# Changing a nanobody against a bacterial phosphatase

A methionine in a surface loop marks the spot where the starting nanobody meets its target, a TIGR01244 family phosphatase from Aurantiacibacter. Every structure and binding outcome here comes from computer prediction, with no laboratory measurement behind it.

Target sequence: MEPTKLSETLSVAGQVTAEEVEQLAEAGFKSIICNRPDDEEPGQPDFADIAAAAQAQGMEVRHIPVDAMHPVEMQKDEFARALAEMPAPVLAYCRTGNRCTMLHHAVSG

Starting nanobody: QVKLEESGGGSVQAGGSLRLSCAASGHTSGIEGVGWFRQVPGKEREGVARIFIRRGSTWYADSVRDRFTISQDNAKNTVYLQMNSLKLEDTAIYYCTLLGFDGPLDLIVPYVWGQGTQVTVSS

Residues are numbered sequentially along each chain, without an antibody numbering scheme. Initially, the binder's framework and its CDR2 loop meet target Met69, while its CDR3 loop reaches Ala68, Arg95 and their neighbours. Every change is in the binder, and each mutant is compared with the parent sequence, the best design up to that point.

## 1. Arg50Met + Pro110Met

Binder Arg50 rests against target Met69, and binder Pro110 against target Ala68. What happens if both become methionine?

Result: The mutant ranks worse and is dropped. The model cannot place it reliably on the target. Losing the arginine's charge or the proline's rigidity could be responsible.

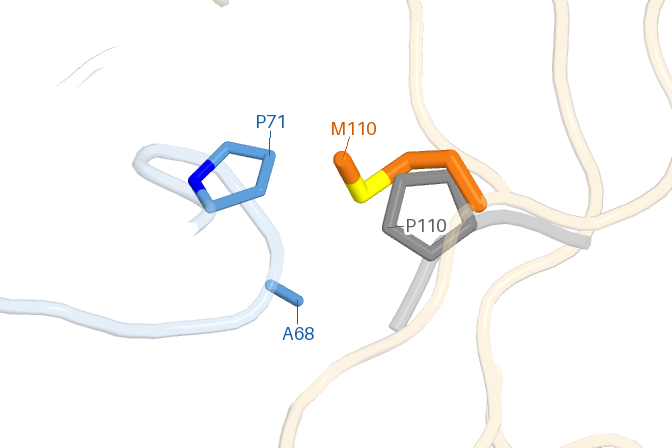
Pro110Met is overlaid on the parent's pose near target Ala68 and Pro71, with the old side chain gray, the new one orange and target residues blue. In every panel, a dashed line is a polar contact in that particular model; some don't hold up in repeat predictions, and the text doesn't count them.

## 2. Glu32Ile + Arg54Tyr

Neither binder Glu32, in CDR1, nor Arg54, in CDR2, touches the target consistently. How do uncharged replacements fare?

Result: Predicted affinity increases, and this becomes the parent sequence. Tyr54 lies against target Asp39, Glu41 and Pro42, while Ile32 only grazes Glu40. The binder shifts: its framework leaves target Met74, its Arg50 forms a salt bridge with Asp67, and its Phe52 meets Pro37 and Asp39. The tyrosine ring may anchor this new position, though the changes are not tested separately here.

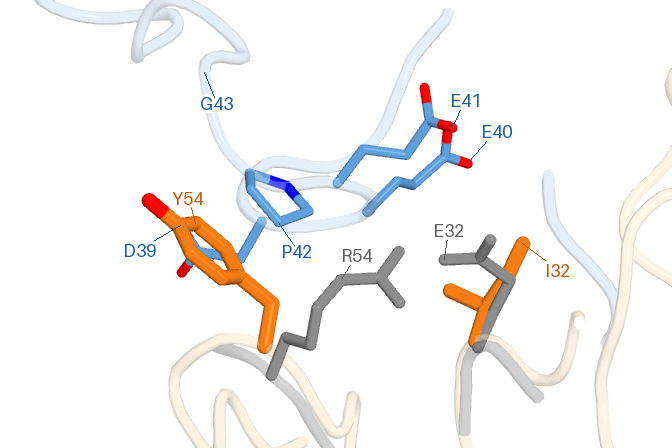
Arg54Tyr + Glu32Ile are shown by target Asp39 to Gly43, with the old binder overlaid on the new pose.

## 3. Asp106Asn + Ile108Val

Binder Asp106 forms a salt bridge with target Arg95 and hydrogen bonds with Thr96 and Arg99. Binder Ile108 touches target Glu40 and Asp67 and bonds backbone to backbone with Ala68. What follows from neutralizing one and shortening the other?

Result: Predicted affinity is essentially unchanged, so the parent stays. Asn106 trades the salt bridge for a hydrogen bond to Arg95, and Val108 loses Glu40. Both keep their backbone bonds, which may explain the tolerance.

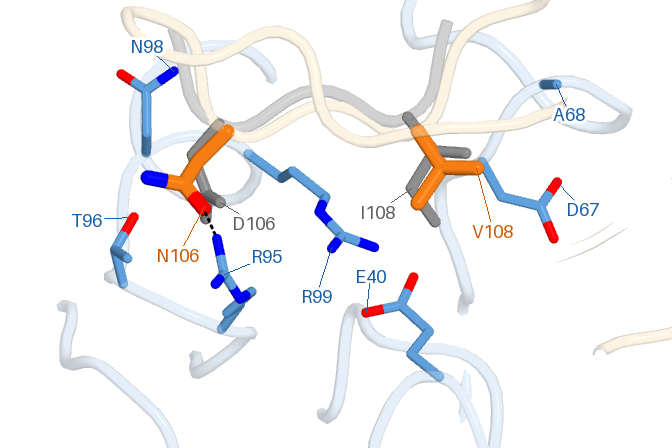
Asp106Asn + Ile108Val are shown with target Glu40, Asp67, Ala68, Arg95, Thr96 and Arg99.

## 4. Arg50Lys + Arg55Lys

Binder Arg50 pairs with target Asp67, and binder Arg55 with target Asp39 and Asp46. Can lysine do the same work?

Result: The mutant ranks far worse, has no dependable pose and is discarded. Charge is preserved, so at least one position probably needs arginine's reach or its flat tip, which can hydrogen-bond in several directions.

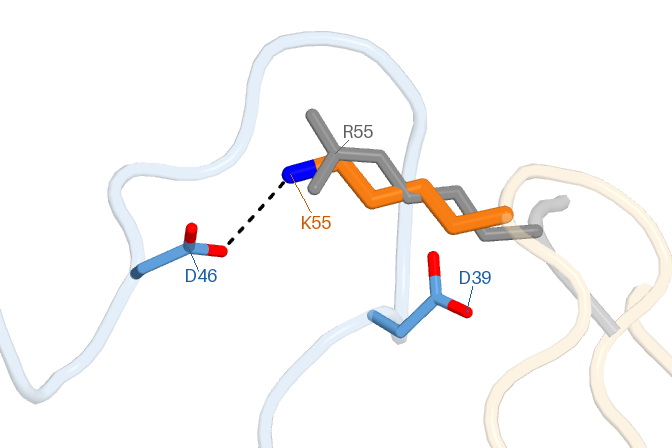
Arg55Lys is shown with target Asp39 and Asp46.

## 5. Ile108Glu

Binder Ile108 sits against target Glu40 and Asp67, its backbone bonded to Ala68. What does an acid do here?

Result: The modelled interaction gets much stronger, and Glu108 is carried forward. It keeps the backbone bond, packs against Ala68 and adds a hydrogen bond to that residue's backbone. This bond may outweigh repulsion from the neighbouring target acids, although the contacts hardly explain so large a gain.

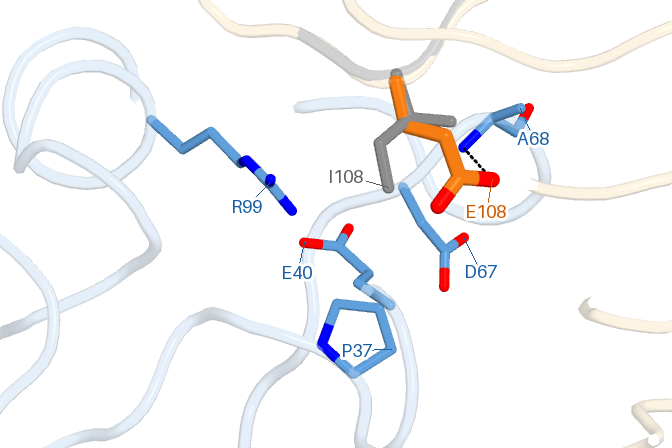
Ile108Glu is shown with target Pro37, Glu40, Asp67, Ala68 and Arg99.

## 6. Leu107Ile

Binder Leu107 leans on Met102 in a target helix. Does the side chain's branching matter?

Result: The mutant ranks about the same and is not adopted. Ile107 touches target Arg99 as well as Met102, but binder Asp106 and Glu108 each lose a backbone hydrogen bond. These effects may cancel.

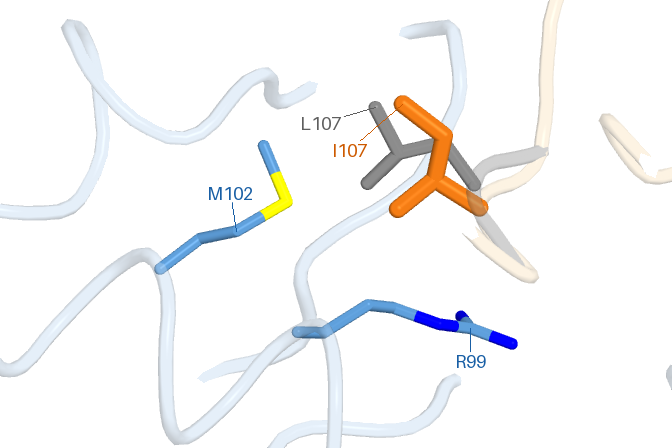
Leu107Ile is shown with target Arg99 and Met102.

## 7. Phe101Pro + Val109Leu

In CDR3, binder Phe101 covers target Glu40, Glu41 and Arg95, while binder Val109 just brushes target Ala68. How does the loop respond to proline and leucine?

Result: Predicted affinity decreases, and the parent stands. Pro101 keeps Arg95 and bonds to Arg99 through its backbone, but leaves both glutamates; Leu109 makes no lasting contact. Binder Asp102 gains a salt bridge to Arg99 while Asp106 loses its bridge to Arg95, suggesting an unfavorable rearrangement of the loop.

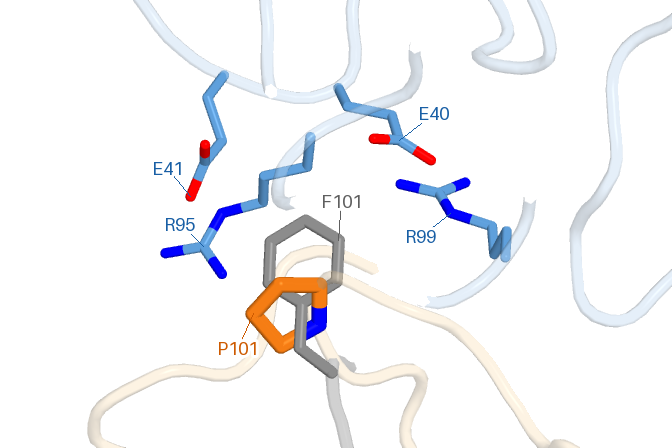
Phe101Pro is shown with target Glu40, Glu41, Arg95 and Arg99.

## 8. Trp59Gly + Tyr111Leu

Binder Trp59 packs against target Met69 and His70 and hydrogen-bonds to the histidine. Binder Tyr111 has no regular partner on the target. What if both rings go?

Result: The mutant is predicted to bind better and becomes the parent sequence. Gly59 scarcely reaches Met69, and Leu111 stays out of contact. Binder Asp62 now hydrogen-bonds to His70, and Glu108 packs against Glu40 but loses its backbone-to-backbone bond with Ala68. Removing bulk may let the binder settle differently, though neither change can be credited alone.

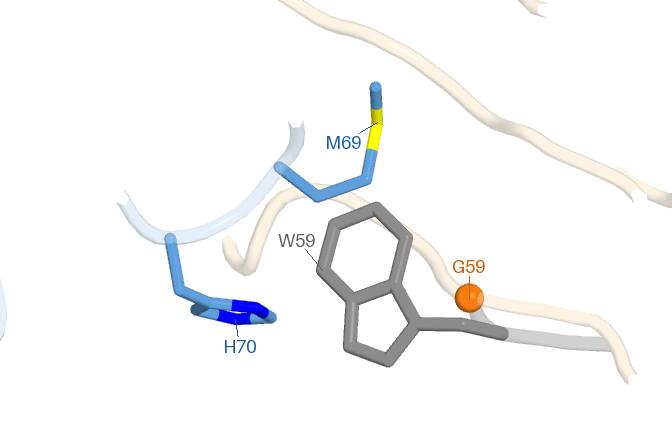
Trp59Gly is shown with target Met69 and His70.

## 9. Tyr54Phe

Binder Tyr54 lies across target Asp39, Glu41 and Pro42. What does its hydroxyl contribute?

Result: The modelled interaction is about as strong as before, and tyrosine stays. Phe54 touches the same residues, suggesting that the ring does the work.

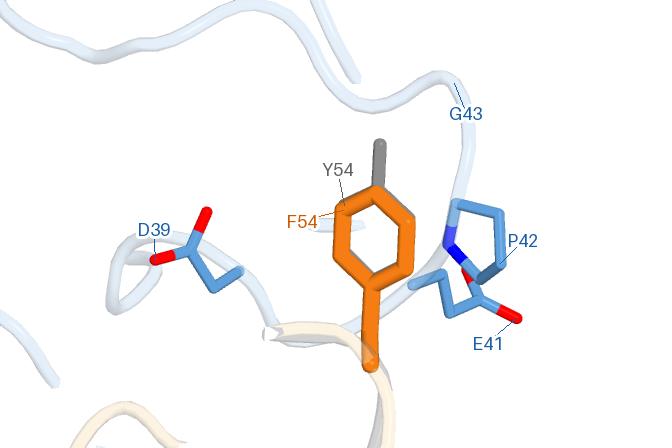
Tyr54Phe is shown with target Asp39, Glu41, Pro42 and Gly43.

## 10. Ser57Tyr + Leu107Phe

Binder Ser57 touches target Asp39, and binder Leu107 touches target Met102. How do aromatic side chains behave here?

Result: The pair is predicted to destabilize the complex and is set aside. Tyr57 adds target Asp38 and a backbone hydrogen bond to Asp39, while Phe107 adds Val72 and Arg99. However, binder Asp62 loses its bond to His70. The extra bulk may unsettle the fit despite the broader contact.

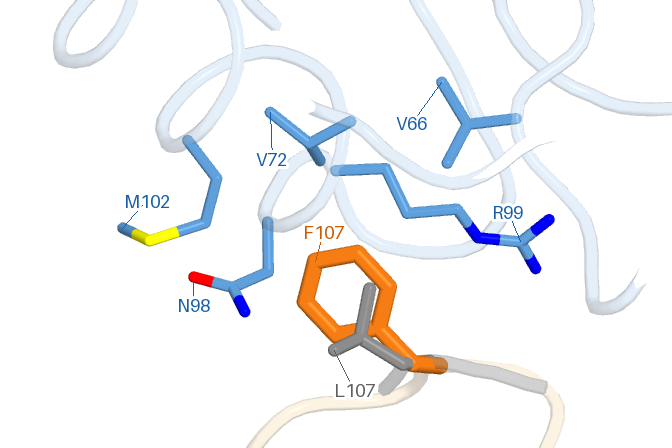
Leu107Phe is shown with target Val72, Arg99 and Met102.

## 11. Phe52Pro + Arg55Glu

Binder Phe52 rests on target Pro37, Asp39 and Glu40, and binder Arg55 bridges to target Asp39 and Asp46. What do a proline and a reversed charge do?

Result: Predicted affinity decreases sharply, so neither change is kept. Both new residues only skim Asp39, and binder Arg50 loses its salt bridge to Asp67. Removing the aromatic surface and facing an acidic loop with another acid probably both hurt.

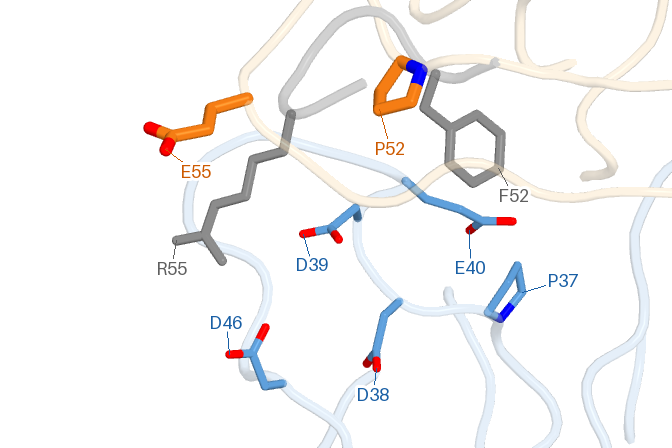
Phe52Pro + Arg55Glu are shown with target Pro37 to Glu40 and Asp46.

## 12. Tyr54Asp + Phe101Tyr

Binder Tyr54 meets target Asp39, Glu41 and Pro42, while binder Phe101 meets Glu40, Glu41 and Arg95. What if both become more polar?

Result: The mutant ranks worse, leaving the parent in place. Tyr101 keeps its packing and adds a hydrogen bond to Glu40. Asp54 retains only Pro42, and binder Arg55 loses its salt bridges. The small acid beside the acidic target loop is the likelier cause.

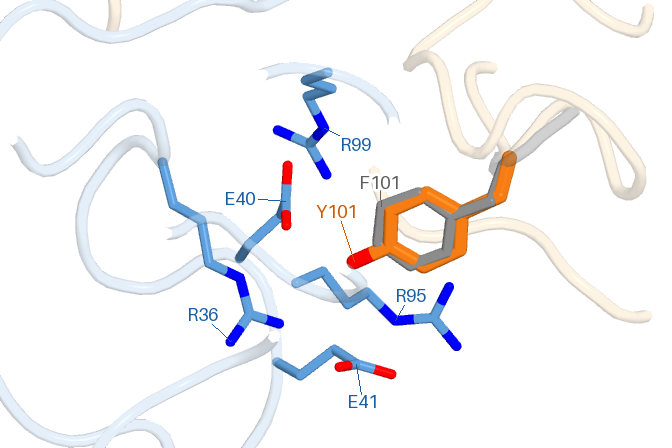
Phe101Tyr is shown with target Arg36, Glu40, Glu41, Arg95 and Arg99.

## 13. Phe101Ile

Binder Phe101 packs against target Glu40, Glu41 and Arg95. Does this position need a ring?

Result: Predicted affinity holds steady, and the parent is retained. Ile101 reaches the same residues, so a sizeable nonpolar side chain seems sufficient.

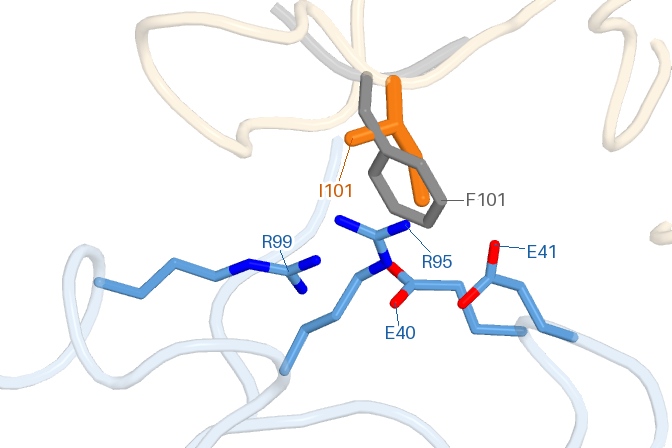
Phe101Ile is shown with target Glu40, Glu41, Arg95 and Arg99.

## 14. Asp106Tyr + Glu108Tyr

Binder Asp106 bonds to target Arg95, Thr96 and Arg99, and binder Glu108 to the backbone of target Ala68. How do tyrosines compare?

Result: The modelled interaction gets much weaker, and the mutant is rejected. Tyr106 merely touches Thr96, while Tyr108 hydrogen-bonds to Glu40 but leaves Ala68. The large rings probably cannot reproduce the close polar fit of the acids.

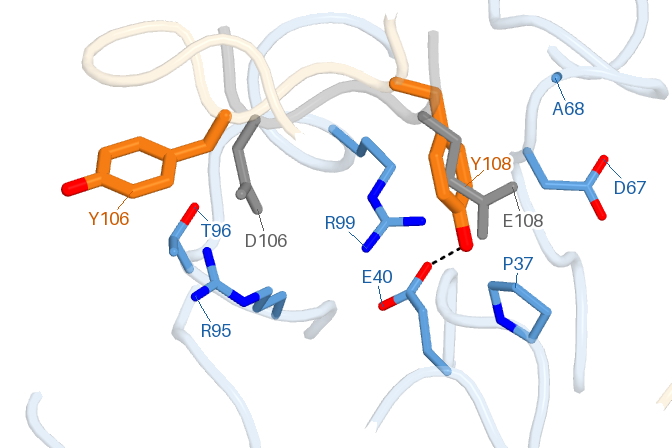
Asp106Tyr + Glu108Tyr are shown with target Glu40, Asp67, Ala68, Arg95, Thr96 and Arg99.

## 15. Phe52His + Leu99Met

Binder Phe52 packs against target Pro37, Asp39 and Glu40, and binder Leu99 against target Ala68. What is the effect of similarly sized replacements?

Result: This mutant is predicted to bind far worse and is dropped. With no trustworthy pose, the cause is uncertain: histidine is more polar than phenylalanine, and methionine more flexible than leucine.

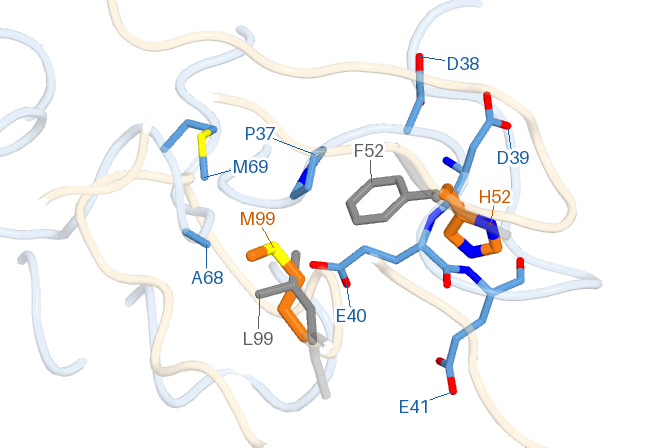
Phe52His + Leu99Met are overlaid on the parent's pose near target Pro37, Asp39, Glu40, Ala68 and Met69.

## 16. Tyr54Trp + Ser57Asp

Binder Tyr54 and Ser57 both touch target Asp39, with the tyrosine also on Glu41 and Pro42. How do a larger ring and an acid fare?

Result: Predicted affinity decreases, and the parent remains. Trp54 keeps the tyrosine's partners, while Asp57 puts negative charge next to Asp39. Repulsion is a plausible cause, though the tryptophan may contribute.

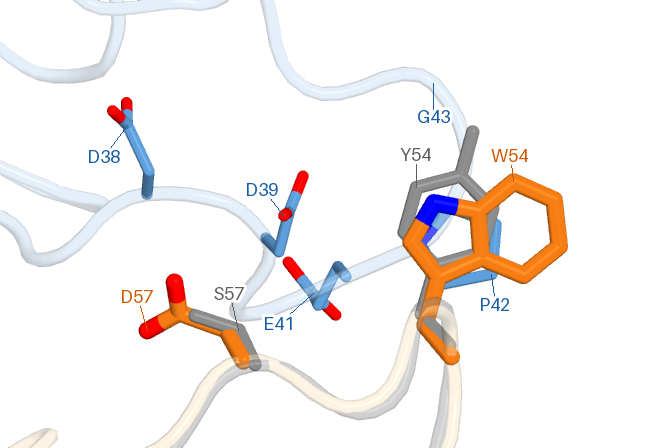
Tyr54Trp + Ser57Asp are shown with target Asp38, Asp39, Glu41 and Pro42.

## 17. Tyr54Arg

Binder Tyr54 packs on target Asp39, Glu41 and Pro42. What happens when the original arginine returns beside these acids?

Result: The change is predicted to destabilize the complex and is not kept. Arg54 touches only Pro42 and forms no salt bridge. This spot appears to reward a ring's packing more than a complementary charge.

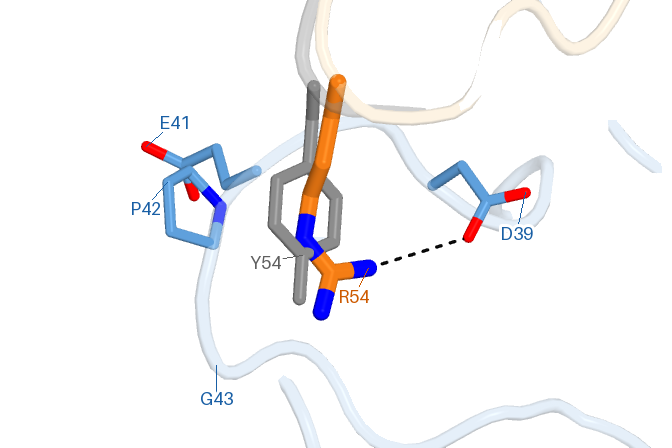
Tyr54Arg is shown with target Asp39, Glu41, Pro42 and Gly43.

## What this target wants from a binder

The best design is mutant 8, carrying Glu32Ile + Arg54Tyr + Trp59Gly + Ile108Glu + Tyr111Leu. It ranks far better than the start, and its interface is modelled with confidence.

Final nanobody: QVKLEESGGGSVQAGGSLRLSCAASGHTSGIIGVGWFRQVPGKEREGVARIFIYRGSTGYADSVRDRFTISQDNAKNTVYLQMNSLKLEDTAIYYCTLLGFDGPLDLEVPLVWGQGTQVTVSS

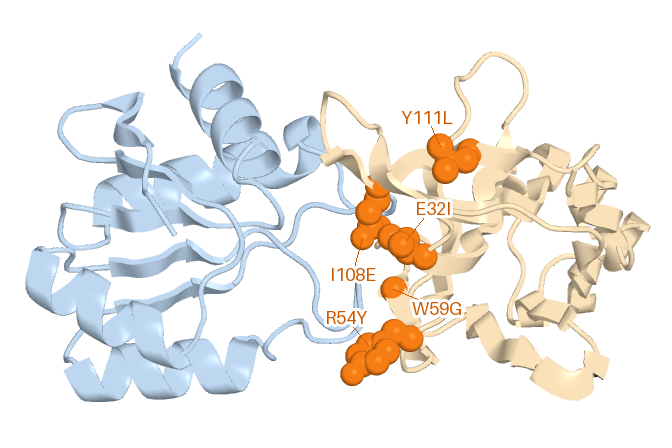
The final complex has the target in pale blue, the binder in pale orange and side chains that differ from the start as orange spheres.

Along the target's acidic loop from Pro37 to Asp46, the predictions favor binder Phe52, tyrosine or phenylalanine at 54, and phenylalanine or isoleucine at 101. They also favor arginines at binder 50 and 55, paired with target Asp67 and with Asp39 and Asp46, respectively. The evidence for positions 50, 52 and 55 comes only from paired changes.

In CDR3, the predictions favor glutamate at binder 108, bonded to the backbone of target Ala68 despite the nearby acids. Position 106 appears to suit aspartate or asparagine against target Arg95, and 107 leucine or isoleucine against Met102. Glycine at binder 59, introduced with Leu111, accompanies a hydrogen bond from binder Asp62 to target His70.

The predictions disfavor arginine at binder 54. Judging from paired changes, they also argue against acids at 54, 55 or 57, lysines replacing the salt-bridging arginines, prolines at 52 or 101, and bulky rings at 57 or from 106 to 108.